# Minibinder substitutions against a Paenibacillus ArsR-family regulator

A serine in a loop marked the binding site on this target, an ArsR-family DNA-binding transcriptional regulator from Paenibacillus. Its backbone hydrogen-bonded to the starting 70-residue minibinder, between basic side chains and a leucine-rich helical surface. All structures and changes in binding were computed, not measured.

Target: MDPTKEEIKIAANLLKAISHPVRLRIVKVLAEQNSCNVSFLQDCMGLPQSTVSTHLQKLRTFGVVGVKRKSTEVAYSLNNQQVKQIITLLFPKYVTHHDDM

Starting binder: SDEDEYIVKLLEFIMKNAGGNPEEVEKALDKAADKFRKAAKDLDDDDDDFNIESLIKILKELAKRIIESS

Here is the predicted structure of the unmutated complex.
């Protein structure tokens, strides 16, 4: 078993998935918020629901985001801790740079 | 495939060179970007699928972060 090889495969898949401005921003938000629904992402990004939903589905297909149903809402989150750690490595200031610090 | 394996090898290069010369890593990334753009021509590169320029930008930022933390 090669842990370095597996981590690189996860990172490569993540890089493919976030090589789009909309998807990169979605993943940044999910790293900061743990989970959120489509309405939250729409407000943050100023994008139509259909656009946000399309890119969320692509991120699901890549295995980057997971989905949980809460009553009538769907909440999206990053799939695992390794994905969160990679995002934090890529954007350490962005993740910790909030208005309220 | 070949694109997936190329991304993996590029990440391995960055990680192996984390304590190395930043100019050499950036030069290697530019060369890899040219090769990857050539490979991506076979993919339908539009706004909603895959953006190679976004990938290259992210990889350069990743390399900077790794070098600065080493």
């Amino acid at each position: 078993m090669d842990p370095t090889k597996e981590e690189i495969k996860i990172a490569a898949n993540l890089l493919k998935a976030i090589s789009h401005p909309v998807r990169l921003r979605i993943v940044k938000v999910l790293a900061e918020q743990n989970s959120c629904n489509v309405s939250f992402l729409q407000d943050c990004m100023g994008l139509p629901q259909s656009t946000v939903s399309t890119h969320l589905q692509k991120l699901r297909t890549f295995g980057v985001v997971g989905v949980k149903r809460k009553s009538t809402e769907v909440a999206y989150s990053l799939n695992n801790q390794q994905v969160k750690q990679i995002i934090t490595l890529l954007f350490p200031k962005y993740v910790t740079h909030h208005d309220d610090m | 495939s070949d694109e997936d394996e190329y991304i993996v090898k590029l990440l391995e290069f960055i990680m192996k060179n984390a304590g190395g010369n930043p100019e050499e890593v950036e030069k290697a990334l530019d060369k890899a970007a040219d090769k990857f753009r050539k490979a991506a021509k076979d993919l339908d590169d539009d706004d909603d699928d895959f953006n190679i320029e976004s990938l290259i930008k992210i990889l350069k930022e990743l390399a900077k972060r790794i070098i600065e933390s080493s």

Each design was made from the template, the best binder up to that point, and compared with it.

## S54K + L59H + L62A

Binder Ser54 lay against target Ser19, Leu59 grazed target Leu15, and Leu62 rested on target Leu89 and Leu90. Computed binding went down, and the starting template stayed. No reliable pose emerged, possibly because alanine was too short to cover the leucine pair.

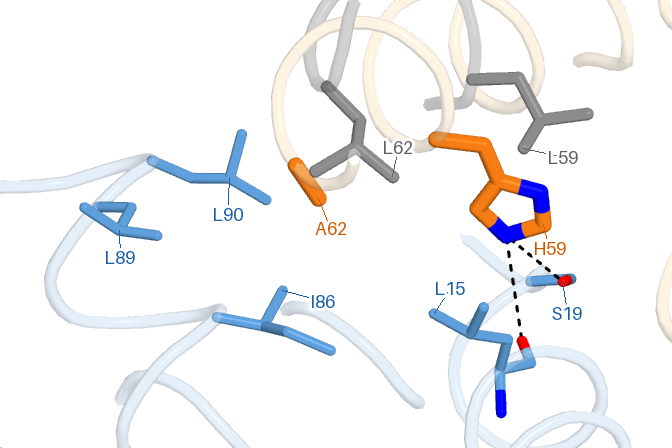
L62A and L59H near target Leu15, Leu89 and Leu90, with old side chains gray, new ones orange and target residues blue. Here and below, any dashes link polar atoms that lie close in one sampled model; the text goes by what most predictions agree on, which may be fewer bonds.

## L55V + I58V + E61F

Binder Leu55 contacted target Leu15, Ile58 reached target Leu15, Ile18, Leu24 and Leu90, and Glu61 brushed Leu90. The design came out behind in the prediction, with an uncertain pose. Shortening two neighboring hydrophobic side chains together may have loosened the packing.

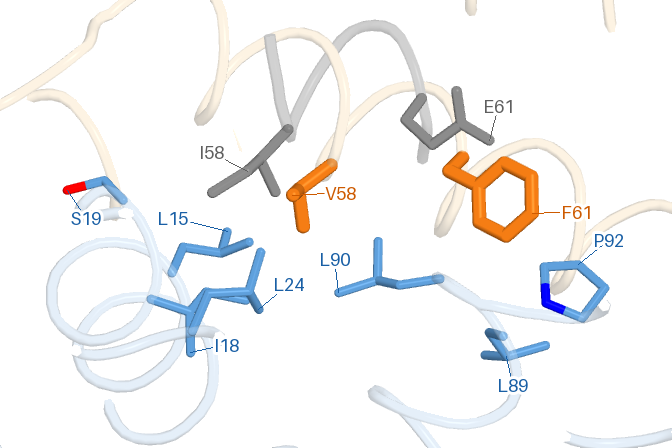
I58V and E61F near target Leu15, Ile18, Leu24 and Leu90.

## E12A + F50L + R65N

Binder Glu12, Phe50 and Arg65 touched target Ile8, Ser19 and Pro92, respectively. These substitutions were expected to reduce affinity. The binder could not be placed with confidence, though asparagine plausibly lacked the arginine's reach.

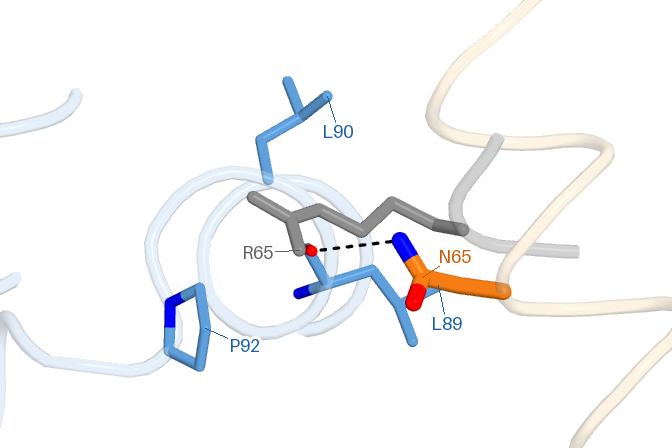
R65N near target Leu89, Leu90 and Pro92.

## E12F + L62H

Binder Glu12 met target Ile8, and Leu62 covered target Leu89 and Leu90. Computed binding fell, and no dependable pose was found. A polar imidazole probably suited the leucine pair poorly, although E12F could also have contributed.

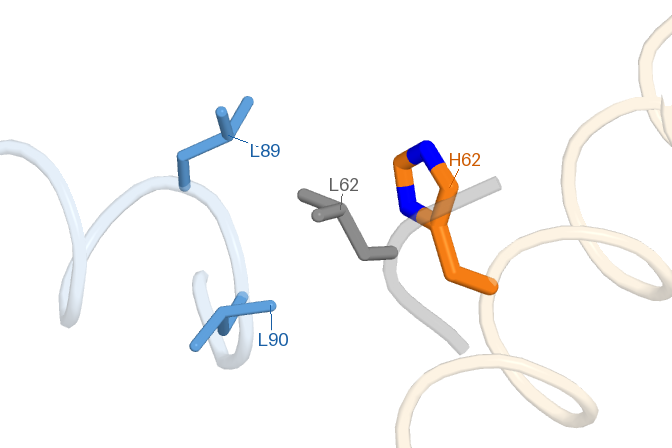
L62H, overlaid on the template's pose, beside target Leu89 and Leu90.

## N51D + S54I

Binder Asn51 made the backbone hydrogen bond to target Ser19, which Ser54 also touched. The pair was expected to enhance affinity, and this design became the template. Asp51 kept the bond, while Ile54 spread across target Ser19, His20 and Pro21, suggesting a benefit from nonpolar coverage of the loop. Binder Arg65 also gained a hydrogen bond to the target's Leu89 backbone.

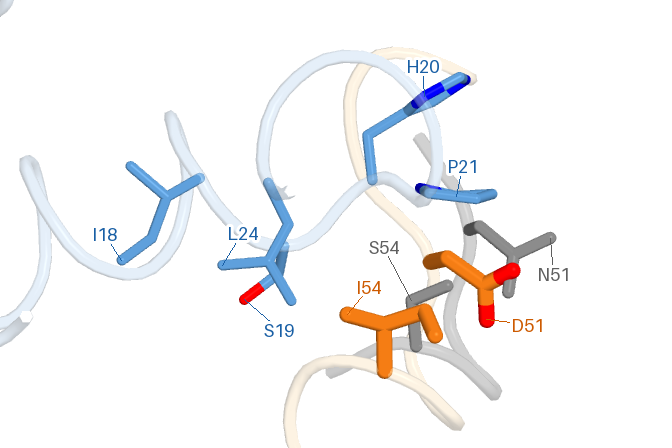
S54I and N51D beside target Ser19, His20 and Pro21.

## E12L + L55F

Binder Glu12 still lay against target Ile8, and Leu55 against target Leu15. The design fell behind in the prediction and lacked a credible pose. A rigid aromatic ring may have fitted badly beside Leu15.

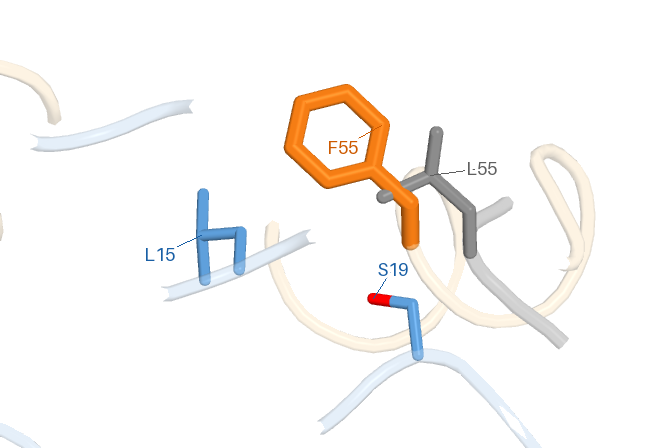
L55F near target Leu15 and Ser19.

## L55N + L62Q

Binder Leu55 and Leu62 both contacted target Leu15, with Leu62 also reaching target Ile86, Leu89 and Leu90. Computed binding went down sharply, and the pose was unresolved. Polar amides would likely lose hydration against this hydrophobic surface without finding hydrogen-bond partners.

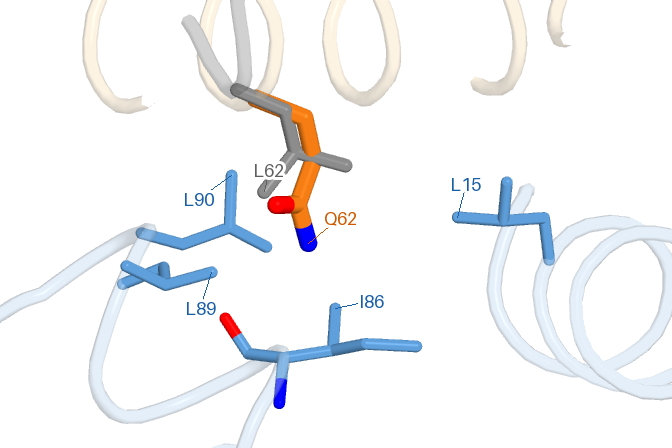
L62Q, superposed on the template's pose, near target Leu15, Ile86, Leu89 and Leu90.

## V8L + N17D + I54T

Binder Val8 touched target Ile8 and Lys9, Asn17 had no stable partner, and Ile54 spanned target Ser19 to Pro21. This combination was expected to reduce affinity, so the template was kept. Leu8 preserved its contacts and Asp17 made none, but Thr54 no longer reached Pro21, and binder Leu11 left target Ile8. Either loss could have mattered.

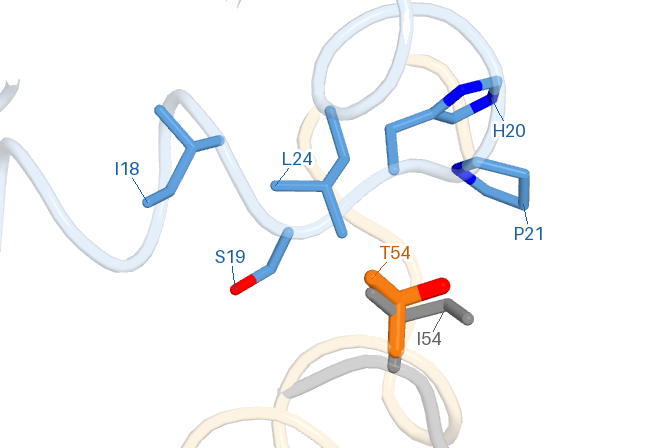
I54T beside target Ser19, His20 and Pro21.

## K35R + E61T

Binder Lys35 made no lasting target contact, while Glu61 leaned on target Leu90. The design came out ahead in the prediction and replaced the template. Thr61 stayed on Leu90, Arg35 found no partner, and binder Glu3 lost a salt bridge to target Lys16. The contacts did not explain the gain, though removing a charge beside leucine may have helped.

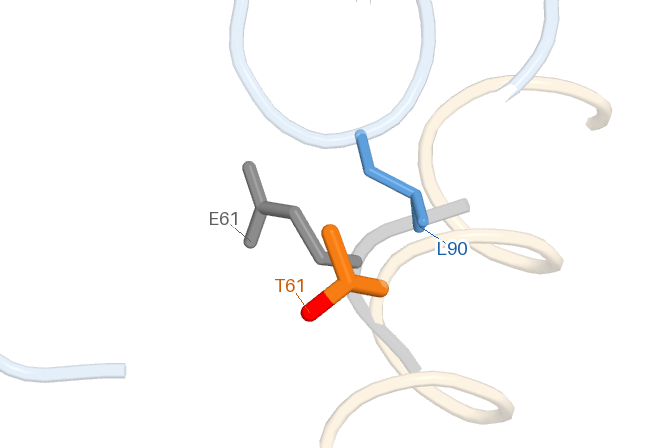
E61T beside target Leu90.

## D2F + F36L + L43R + I58V

Binder Asp2, Phe36 and Leu43 had no steady contacts, and Ile58 touched target Ile18 and Leu90. Computed binding went up, and all four substitutions were carried forward. Val58 contacted target Leu15 and Leu90, and binder Asp49 gained packing against target Lys58. The other three positions remained unengaged, leaving the cause unclear.

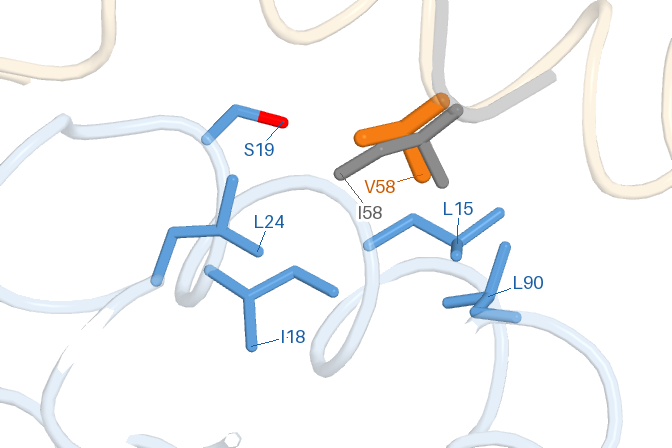
I58V near target Leu15, Ile18 and Leu90.

## D48L + I54R

Binder Asp48 formed a salt bridge with target Lys16, and Ile54 covered target Ser19 to Pro21. A large reduction in affinity was predicted. Leu48 disengaged, whereas Arg54 kept the loop contacts; binder Val8 also left target Lys9, and Leu55 left Ser19. Trading an acid for a base near this positively charged region was probably unfavorable.

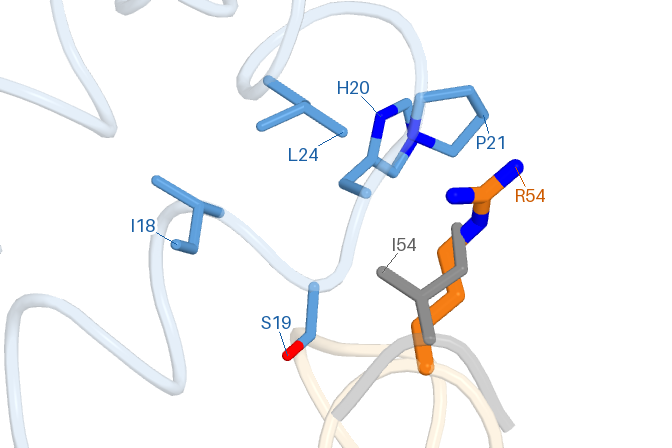
I54R beside target Ser19, His20 and Pro21.

## F50L + S69M

Binder Phe50 rested on target Lys16 and Ser19, while Ser69 had no regular partner. Computed binding rose, making this the new template. Leu50 retained only Lys16, and binder Asp48 lost its salt bridge, but Met69 reached target Leu89. That added hydrophobic contact may have outweighed the losses.

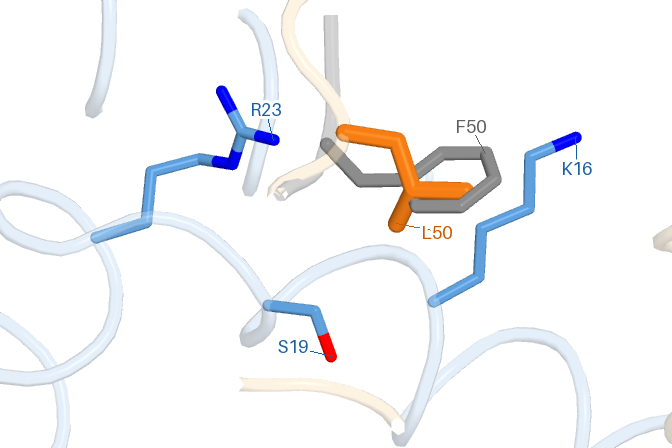
F50L near target Lys16, Ser19 and Arg23.

## E5N + K9R + L55M

Binder Glu5 and Lys9 lacked steady contacts, and Leu55 sat on target Leu15. The design came out ahead in the prediction and was adopted as the template.

The pose shifted. Asn5 hydrogen-bonded to target Gln82 and Gln85, Arg9 formed a salt bridge with target Glu7, and Met55 touched Leu15 and Ser19. Binder Ser1 engaged Gln85, and Phe2 met Gln85 and Leu89. These gains apparently offset the lost contacts of binder Asp4, Ile7 and Leu11 with target Lys16, Ala12 and Ile8, respectively.

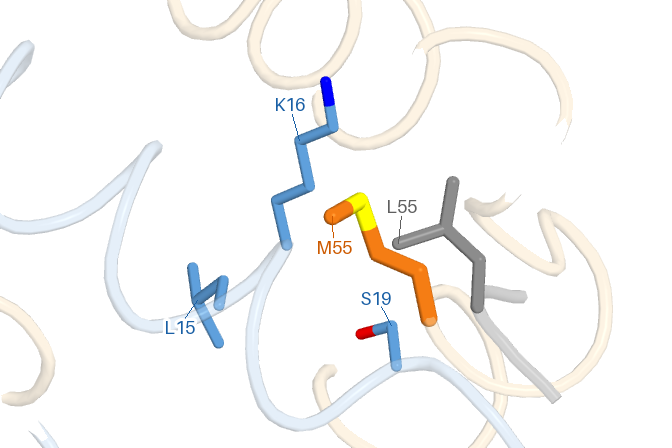
L55M near target Leu15, Lys16 and Ser19.

## F13L + D49N + I54E + R65Q

Binder Phe13 touched target Asp2 and Pro3, and Asp49 formed salt bridges with target Arg23 and Lys58. Ile54 covered target Ser19 and Pro21, and Arg65 bonded to the target's Leu89 backbone. The design finished far behind in the prediction, without a trustworthy pose. Neutralizing Asp49, charging position 54 and shortening Arg65 were all plausible causes.

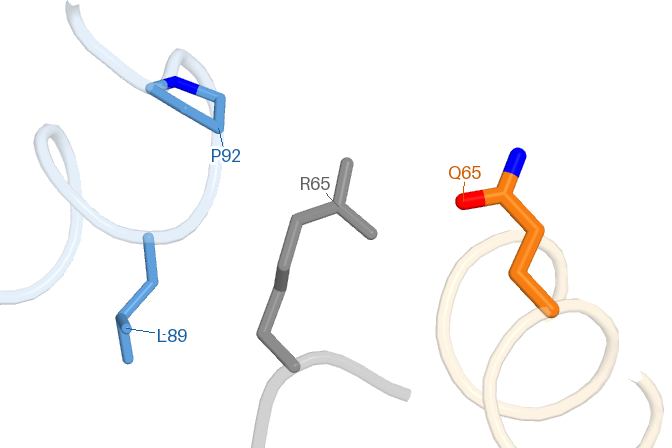
R65Q, placed on the template's pose, near target Leu89 and Pro92.

## I7T + F13N + V58I

Binder Ile7 contacted target Ala11, Leu15 and Ile86, Phe13 met target Asp2 and Pro3, and Val58 touched target Leu90. Computed binding was essentially unchanged, and the template stayed. Thr7 lost Ala11 and Asn13 lost Asp2, while Ile58 added target Ile18 and Leu24, so gains and losses may have cancelled.

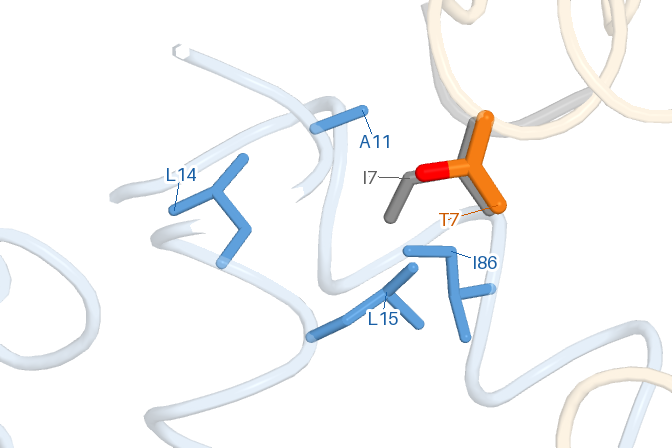
I7T near target Ala11, Leu14, Leu15 and Ile86.

## A40V + R43L + I54V

Binder Ala40 lay against target Ala12, Asn13 and Lys16, Arg43 against target Thr61, and Ile54 against target Ser19 and Pro21. The substitutions were expected to reduce affinity and were not kept. Val40 retained only Lys16, Leu43 merely grazed target Lys9, and binder Asn5 lost packing on target Gln82. Val54 still covered the loop, which pointed toward crowding at position 40 or the missing arginine.

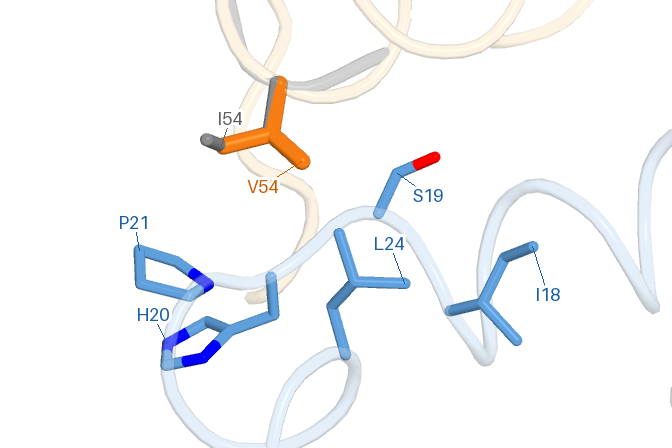
I54V beside target Ser19, His20 and Pro21.

## Resulting binder

The best design was the template produced by E5N + K9R + L55M. It came out far ahead of the start in the prediction, with a confidently modelled interface.

Final binder: SFEDNYIVRLLEFIMKNAGGNPEEVEKALDKAADRLRKAAKDRDDDDDDLDIEIMIKVLKTLAKRIIEMS

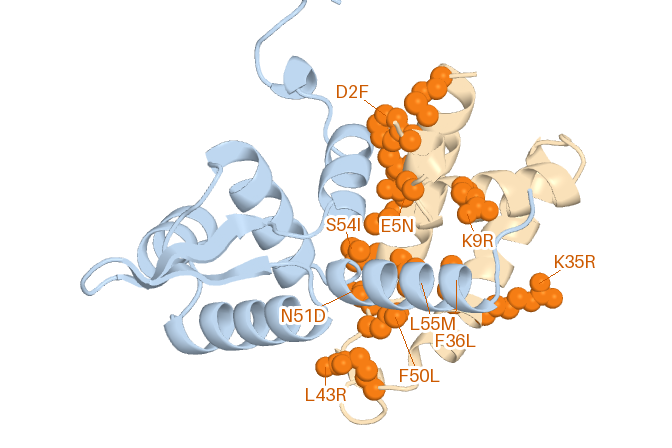
The final complex, with the target pale blue, the binder pale orange and side chains that differ from the start as orange spheres.

## What the predictions favored

Because substitutions came in groups, preferences at single positions remained inferences. Chiefly, the predictions favored aliphatic cover over target Leu15, Ile86, Leu89 and Leu90: leucine at binder position 62, leucine or methionine at 55, valine or isoleucine at 58, and methionine at 69. At the target's Ser19 loop, they favored Ile54 alongside a backbone hydrogen bond from position 51.

Polar anchors surrounded this core. Binder Asp49 paired with target Arg23 and Lys58, Arg9 with target Glu7, Asn5 with target Gln82 and Gln85, and Arg65 with the target's Leu89 backbone.

The predictions disfavored designs with small or polar replacements for binder Leu62; valine, phenylalanine or asparagine at 55; a charge or threonine at 54; a shorter amide at 65; or valine in place of the closely packed Ala40.